# Side-chain changes in a minibinder against a plasmid stabilization system protein

Target, a plasmid stabilization system protein from Planctomycetaceae: MARIILTAAAKNDLATIWSYIANDNPTAADKLLAQIDATFDLIRKSSDIGFSVENISPGLRCKPVKRNYLIFYKVSDSDIYIVHVLHAARDYERLFPS

Starting binder, 80 residues: MSESFEELLERYIKRVERHLPNLSPEVRRIFKKYGLKNAEEVALFYIIIKAAIKSGKVSEETRKELEELAKALKPIVEED

Backbone model:
């Protein structure tokens, strides 16, 4: 059975997302994190559900959540490594730091 | 007034949707190769590869491959 493994960067991303939203609306923040977690489970069940961004980084895939959030992940030895969870409008430059 | 990301993405999605019934063999191959299953994924994929090209963080070989992908997709994503 595949495991979901959160990298340190992904853990920080999730904490940042929660903190940013929870300041105004903790219920909305919790709901979004639940949607992201449910999407992790979908990826675990079918690791090819996200589209391939292989040209950018070997093995990298992307699964959108509610258009505005993007889960970037890799599959290694049947496990799923969550590399980043980014807000598409605010954070896409961070995907490719200089 | 500049367009928000949400407005841009929605505009891209709508353009892709209009082209879905009439995709070239080349574009169909790209959709299959990268696992692009709907207009939203195509639009996001396009935005991501354009960002990678702009970043300067990919090899010259990769940049050229991404530029060819962007060129192939531009008529169905960006053009009216």
């Amino acid at each position: 059975m595949a495991r979901i493994i959160l990298t340190a960067a992904a853990k920080n991303d999730l904490a940042t997302i929660w903190s940013y939203i929870a300041n105004d609306n903790p219920t909305a923040a919790d709901k979004l994190l639940a949607q992201i977690d449910a999407t992790f489970d979908l990826i675990r069940k079918s690791s090819d559900i996200g589209f391939s961004v292989e040209n950018i980084s070997p093995g990298l895939r992307c699964k959108p959540v509610k258009r505005n959030y993007l889960i970037f992940y890799k599959v290694s030895d049947s496990d799923i490594y969550i590399v980043h969870v980014l807000h598409a409008a605010r954070d896409y430059e961070r995907l490719f730091p200089s | 007034m500049s367009e928000s990301f949400e407005e841009l993405l929605e505009r891209y999605i709508k353009r892709v949707e209009r082209h879905l019934p009439n995709l070239s063999p080349e574009v169909r191959r790209i959709f299959k190769k990268y696992g692009l299953k709907n207009a939203e994924e195509v639009a996001l994929f396009y935005i991501i590869i354009k960002a990678a090209i702009k970043s300067g963080k990919v090899s010259e070989e990769t940049r050229k491959e991404l530029e060819e992908l962007a060129k192939a997709l531009k008529p169905i994503v960006e053009e009216d």

The site on the target combined hydrophobic side chains (Phe51, Val53, Ile56, Pro64, Leu70, Phe72, Tyr92 and Phe96) with polar loop residues, notably Ser52, Asn55 and Arg67. The starting binder laid its third helix across the hydrophobic surface, while its Glu10 and Glu40 formed salt bridges with target Arg67 and its Tyr34 hydrogen-bonded to target Ser52 and Asn55.

Every structure and binding effect described here was computed, not measured. Each step changed the best design so far and was compared with it, and changes were carried forward only where stated.

## 1. Binder Leu44 and Ala52

Together, p.Leu44Met and p.Ala52Tyr were a predicted setback. In the third helix, Met44 kept leucine's contacts with target Phe51 and Leu70 but lost Pro64. Tyr52 still met target Ile56 and Phe96, and added packing and a backbone hydrogen bond with Leu95. However, binder Ser55 and Lys57 lost target Phe96, suggesting that the bulky ring displaced its neighbors.

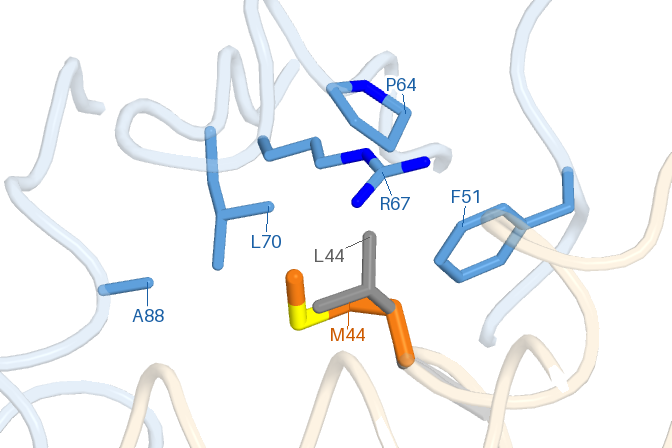
The p.Leu44Met change near target Phe51, Pro64 and Leu70, with the old side chain gray, the new one orange and target residues blue. Throughout, dashed lines are the polar contacts of just the one model drawn; only those that persist from model to model count as bonds in the text.

## 2. Binder Leu44 and Ile47

The outcome of p.Leu44His with p.Ile47Gly was a predicted gain in binding, and both were carried forward. His44 preserved the packing against target Phe51, Pro64 and Leu70 and added a hydrogen bond to the Arg67 backbone. A flat ring with polar nitrogens plausibly suited this border between hydrophobic surface and exposed backbone.

Ile47 had made no stable contact, and Gly47 only grazed target Tyr92, but binder Ile48 now reached target Val53 and Tyr92, perhaps because removing bulk let the helix settle closer. Binder Glu40 lost its salt bridge, and Ala52 lost target Ile56. Neither change was tested alone.

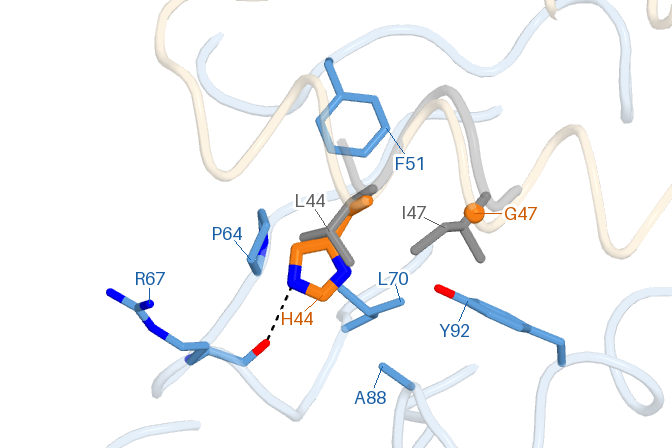
The p.Leu44His and p.Ile47Gly changes with target Phe51, Pro64, Arg67, Leu70 and Tyr92.

## 3. Binder Lys37 and Glu41

In the presence of p.Lys37Glu and p.Glu41Asp, predicted binding was greatly diminished. Lys37, in a binder loop, had hydrogen-bonded to the backbone of target Ile49, and Glu41 had rested against target Phe51. The variant had no reliable placement on the target. Glutamate cannot donate a hydrogen bond as lysine does, which may have cost the loop an anchor.

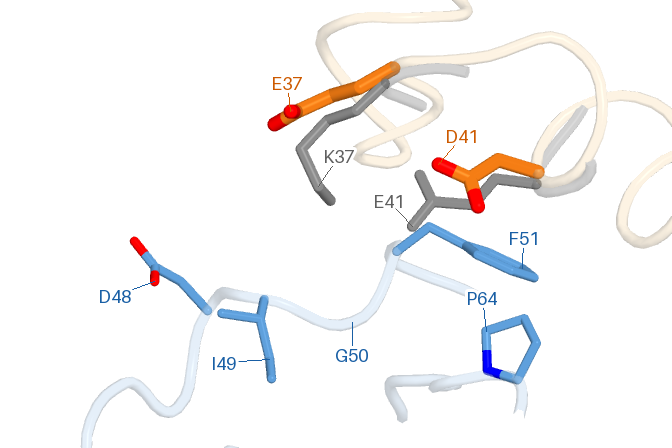
The p.Lys37Glu and p.Glu41Asp variant laid onto the earlier pose, near target Asp48, Ile49 and Phe51.

## 4. Binder Ser55 and Lys57

This step paired p.Ser55Trp with p.Lys57Ile, and predicted binding worsened sharply. Ser55, late in the third helix, and Lys57, in the following loop, had both lain against target Phe96. Neither replacement held a lasting contact. Greater hydrophobicity evidently did not suffice, perhaps because a large indole and a branched chain fitted this edge less well than small serine and flexible lysine.

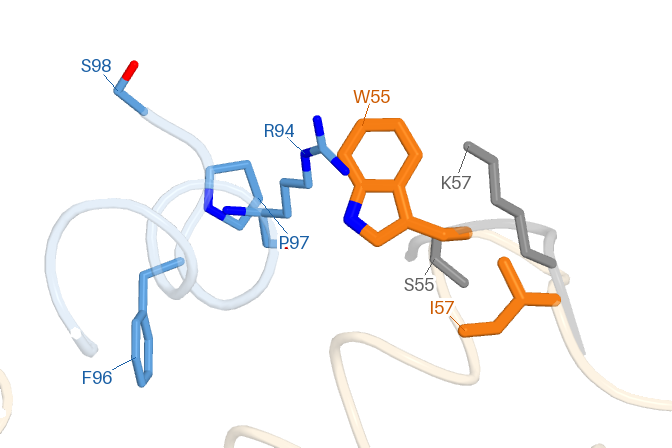
The p.Ser55Trp and p.Lys57Ile changes with target Arg94, Phe96, Pro97 and Ser98.

## 5. Binder Phe5 and Ala39

With p.Phe5Pro and p.Ala39Pro, the complex was predicted to form about as readily as before. In the first helix, Phe5 had covered target Ala88 and Ala89, whereas Pro5 met Ala89 and Arg90. Position 39 stayed off the interface. Binder His44 gained a hydrogen bond to target Tyr92, and Ala52 regained target Ile56. Both prolines lay near the start of a helix, where proline is usually easiest to accommodate. The pair was not kept.

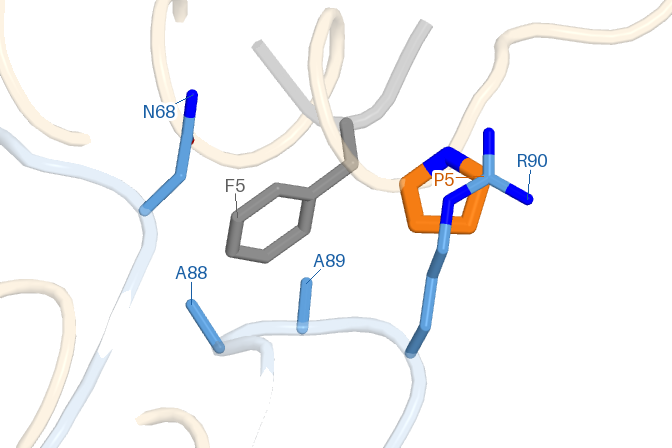
The p.Phe5Pro change with target Ala88, Ala89 and Arg90.

## 6. Binder Glu40 and Ala52

The combination of p.Glu40Asp and p.Ala52Val was a large predicted setback. Glu40 had packed along target Arg67 and Ala52 against target Phe96, but no dependable complex emerged for the variant. Aspartate has less reach than glutamate, valine is bulkier than alanine, and both favor helices less than the residues they replaced. Either could have been responsible.

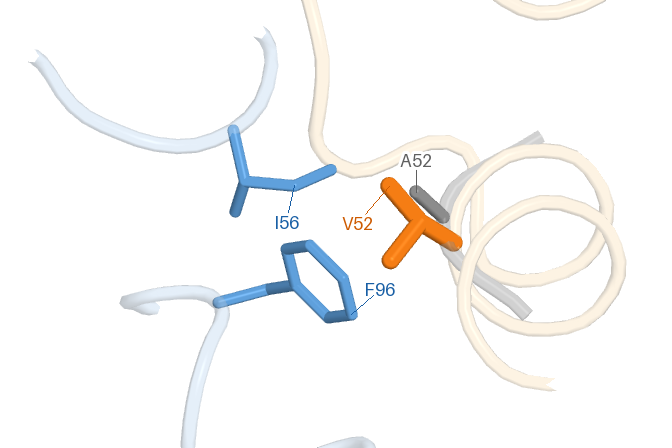
The p.Ala52Val change laid onto the earlier pose, beside target Ile56 and Phe96.

## 7. Binder Glu41 and His44

The outcome of p.Glu41Asp with p.His44Glu was a severe loss of predicted binding. Both original residues had touched target Phe51, and His44 had also engaged target Pro64, Leu70 and the Arg67 backbone. The variant's position on the target was uncertain. A carboxylate at 44 would probably be costly to bury against this hydrophobic surface and could not replace histidine as a hydrogen-bond donor.

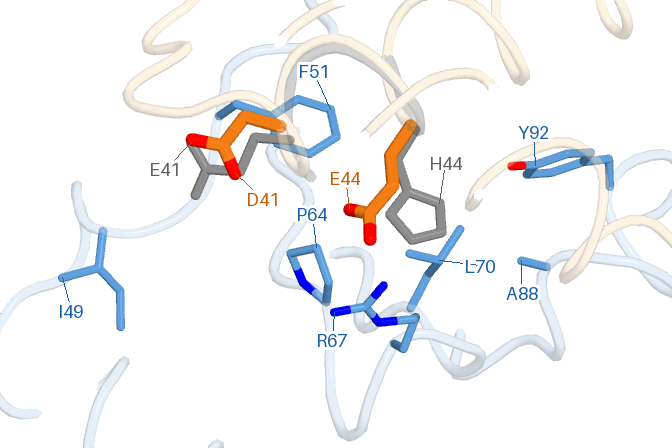
The p.Glu41Asp and p.His44Glu variant laid onto the earlier pose, near target Phe51, Pro64, Arg67 and Leu70.

## 8. Binder Phe5 and Glu41

In the presence of p.Phe5Leu and p.Glu41Asp, modelled binding appeared essentially unaffected, and neither was kept. Leu5 retained target Ala89 but not Ala88, and Asp41 still packed against target Phe51. Binder Lys37 gained a hydrogen bond to the backbone of target Asp48, and Glu40 reached target Pro64. This tolerance of Asp41 suggested that Glu37 and Glu44 had been the main liabilities in steps 3 and 7.

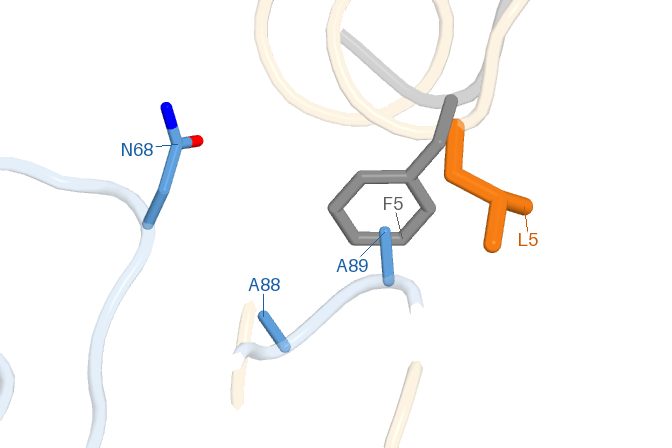
The p.Phe5Leu change with target Asn68, Ala88 and Ala89.

## 9. Binder Glu40 and Ile48

Next came p.Glu40Pro and p.Ile48Leu, with which predicted binding fell steeply. Glu40 had lain along target Arg67, while Ile48 had sat at the center of the interface among target Phe51, Val53, Ile56, Leu70, Phe72 and Tyr92. No trustworthy pose remained. Proline may have distorted the helix or failed to reach the arginine, and leucine's different branching may have fitted the hydrophobic cluster poorly.

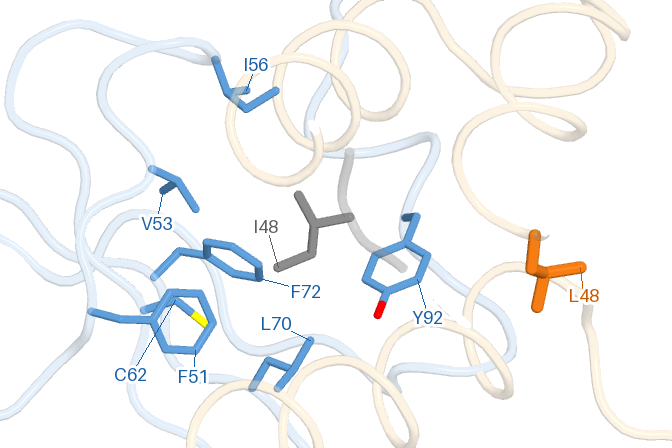
The p.Ile48Leu change laid onto the earlier pose, among target Phe51, Val53, Ile56, Leu70, Phe72 and Tyr92.

## 10. Binder Glu40 and Phe45

With p.Glu40Leu and p.Phe45Gln, the complex was predicted to form far less readily. Phe45 had covered target Phe51 and Val53, and the variant could not be placed with confidence. Glutamine offers a polar amide in place of an aromatic face, while leucine at 40 removes the negative charge beside target Arg67. Both were plausible causes.

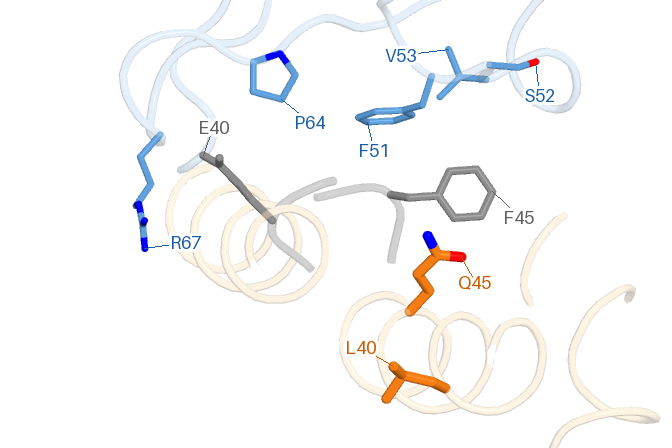
The p.Glu40Leu and p.Phe45Gln variant laid onto the earlier pose, near target Phe51, Val53 and Arg67.

## 11. Binder Tyr34 and Glu41

Combining p.Tyr34Asn with p.Glu41Asp produced a major predicted setback. Tyr34, in the second helix, had packed against target Ser52 and Asn55, with a backbone-to-backbone hydrogen bond to the first and another hydrogen bond to the second. The binder shifted, and neither new residue kept a stable contact. Binder Lys37 lost its bond to target Ile49, and Leu66 lost target Asn55. Since Asp41 had been tolerated in step 8, removal of the tyrosine was the likelier cause.

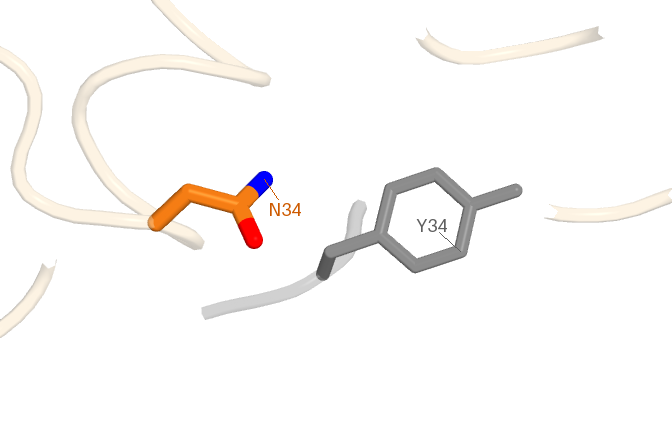
The p.Tyr34Asn change with the old binder laid onto the new pose, where no target residue is close enough to be drawn.

## 12. Binder Glu41 and Leu69

The outcome of p.Glu41Lys with p.Leu69Tyr was a large predicted loss of binding. Glu41 had contacted target Phe51, and Leu69, in the fourth helix, had only brushed target Asn55. The variant gave no credible binding arrangement. These modest contacts did not explain so large an effect, although charge reversal or crowding by tyrosine could have contributed.

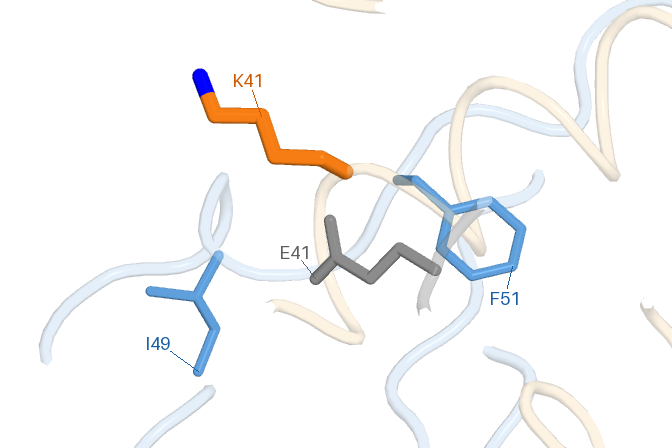
The p.Glu41Lys change laid onto the earlier pose, beside target Ile49 and Phe51.

## 13. Binder Glu40 and His44

In the presence of p.Glu40Ile and p.His44Asp, computed binding appeared much weaker. Both original side chains had engaged target Arg67, and the variant's placement was unresolved. Isoleucine offered the arginine no complementary charge, while aspartate would have brought a short, charged group up to target Phe51 and Leu70.

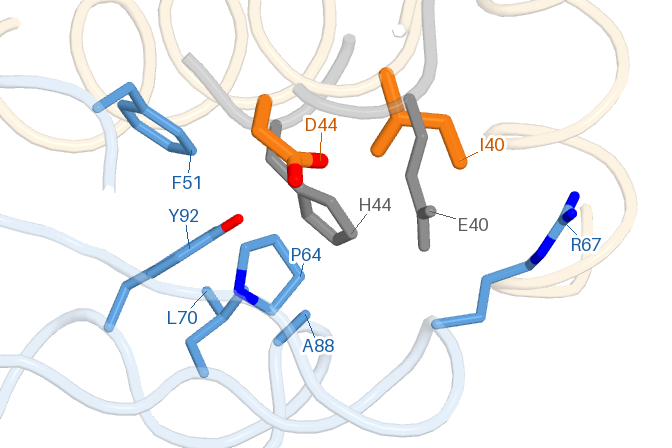
The p.Glu40Ile and p.His44Asp variant laid onto the earlier pose, near target Phe51, Pro64, Arg67 and Leu70.

## 14. Binder Leu9 and Ile48

This step introduced p.Leu9Phe and p.Ile48Phe, and predicted binding worsened greatly. Leu9, in the first helix, had packed against target Arg67, which Phe9 scarcely reached. Phe48 retained target Val53, Ile56, Phe72 and Tyr92, but exchanged Phe51 and Leu70 for Leu95 and Phe96. Together with step 9, this suggested that shape mattered at 48 beyond hydrophobicity, although both tests included a second change.

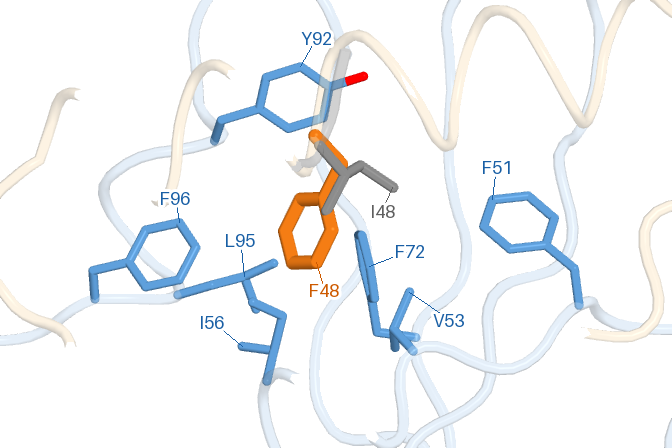
The p.Ile48Phe change among target Phe51, Val53, Ile56, Phe72, Tyr92, Leu95 and Phe96.

## 15. Binder Glu40 and His44

With p.Glu40Gln and p.His44Asp, the modelled complex formed much less readily. Gln40 left target Arg67 and only skimmed Pro64 and Asn68. Asp44 still touched target Phe51 and Leu70 but lost Pro64 and the hydrogen bond to the Arg67 backbone. Binder Leu9 also lost that arginine, while Ala52 regained target Ile56. The loosened hold on target Arg67 was a likely explanation.

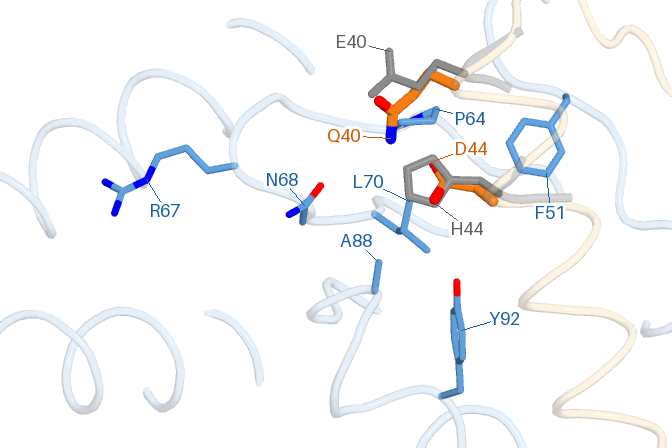
The p.Glu40Gln and p.His44Asp changes with target Phe51, Pro64, Arg67, Asn68 and Leu70.

## 16. Binder His44 and Gly47

The pair p.His44Lys and p.Gly47Asn was a severe predicted setback, leaving no well-defined complex. Lysine can donate a hydrogen bond but lacks the ring that had lain against target Phe51, Pro64 and Leu70. Asparagine added polar bulk where glycine had just touched target Tyr92, possibly hindering close approach.

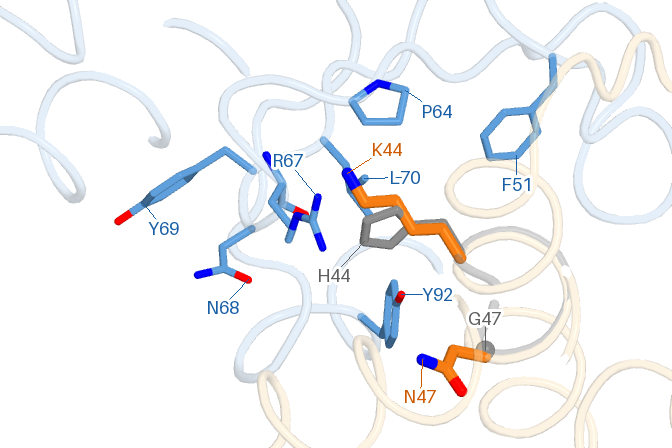
The p.His44Lys and p.Gly47Asn variant laid onto the earlier pose, near target Phe51, Pro64, Arg67, Leu70 and Tyr92.

## 17. Binder Leu36 and Lys37

The outcome of p.Leu36Gln with p.Lys37Asp was a steep drop in predicted binding. These loop residues had packed against target Phe51 and hydrogen-bonded to the backbone of target Ile49, respectively. No convincing pose was obtained. Glutamine made the covering of target Phe51 more polar, and, as in step 3, an acid at 37 removed a donor and may have been repelled by nearby target Asp48.

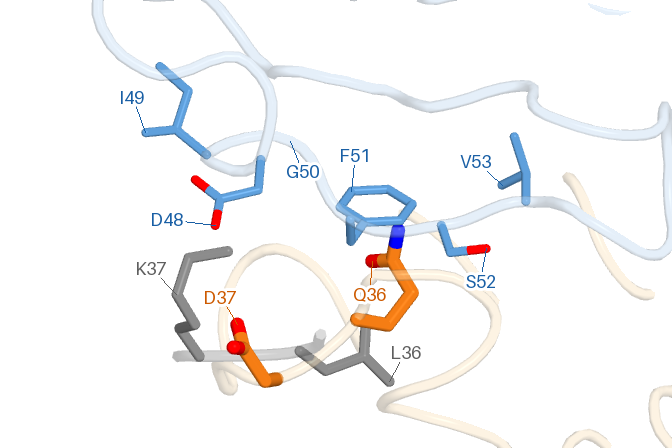
The p.Leu36Gln and p.Lys37Asp variant laid onto the earlier pose, near target Asp48, Ile49 and Phe51.

## 18. Binder His44 and Gly47

In the presence of p.His44Lys and p.Gly47Leu, predicted binding was strongly diminished. Lys44 kept target Pro64 and the hydrogen bond to the Arg67 backbone but lost Phe51 and Leu70. Leu47, like glycine, hardly touched target Tyr92. Binder Glu40 lost target Arg67 and Ile48 lost target Val53, although Ala52 recovered target Ile56. The hydrogen bond at 44 apparently could not make up for the lost packing.

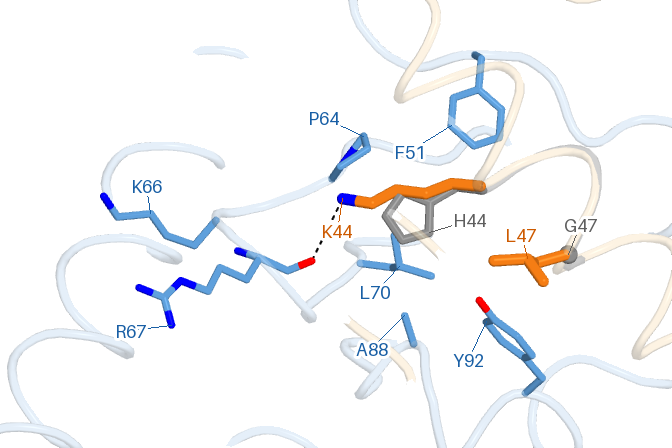
The p.His44Lys and p.Gly47Leu changes with target Phe51, Pro64, Arg67, Leu70 and Tyr92.

## 19. Binder Phe5 and Leu20

This step combined p.Phe5Pro with p.Leu20Trp; predicted binding improved, and both were kept. Pro5 retained target Ala89 but gave up Ala88, while neighboring binder Glu6 newly packed against and hydrogen-bonded to target His87. Neither leucine nor tryptophan at 20, also in the first helix, made a stable target contact, so any effect there was presumably indirect. Because Pro5 had belonged to a neutral pair in step 5, the gain could not be assigned to it alone.

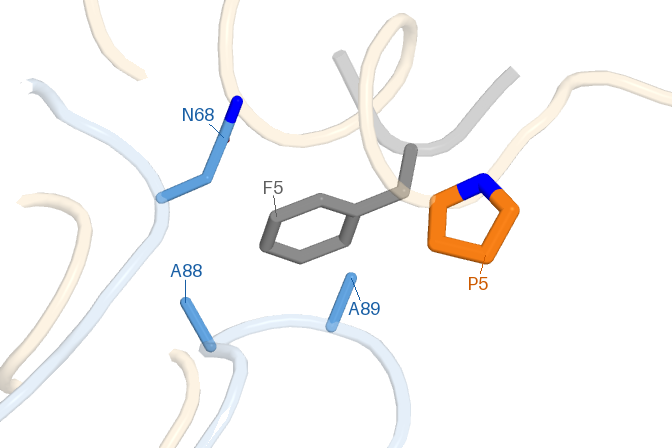
The p.Phe5Pro change with target Asn68, Ala88 and Ala89.

## The final design and what the target favors

The best design overall carried p.Phe5Pro, p.Leu20Trp, p.Leu44His and p.Ile47Gly. It was predicted to bind better than the starting binder, with a confidently modelled interface.

Final binder: MSESPEELLERYIKRVERHWPNLSPEVRRIFKKYGLKNAEEVAHFYGIIKAAIKSGKVSEETRKELEELAKALKPIVEED

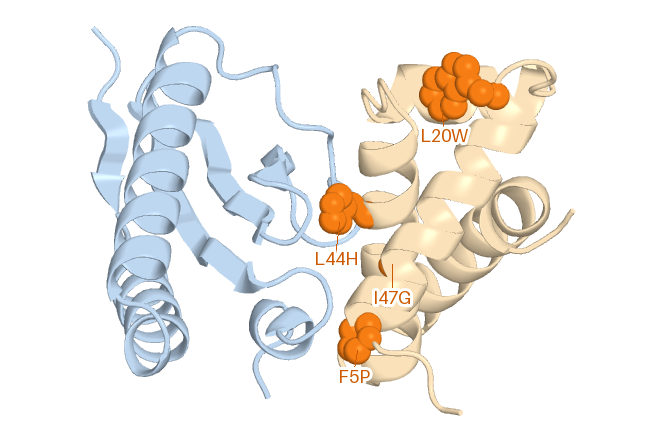
The whole final complex, with the target pale blue, the binder pale orange and the side chains that differ from the start as orange spheres.

Because changes came in pairs, preferences at single positions remained inferences. The predictions favored a closely fitted third helix, with isoleucine at binder position 48 in the target's hydrophobic cluster and an aromatic ring at 45 over target Phe51 and Val53. At 44 they favored histidine, which both packed and hydrogen-bonded to the target Arg67 backbone. Small residues were preferred at binder positions 47, 52 and 55, facing target Tyr92 and Phe96, with flexible Lys57 alongside.

Around this core, the predictions favored binder Glu40 and Glu10 beside target Arg67, Tyr34 against target Ser52 and Asn55, hydrophobic Leu36 on target Phe51, and Lys37 as a donor to the target Ile49 backbone. Binder position 5 accepted several nonpolar side chains, and 41 accepted either acid. The predictions disfavored designs with an acid at binder position 37 or 44, lysine at 41 or 44, any tested replacement for Glu40 or Ile48, or added bulk facing target Phe96.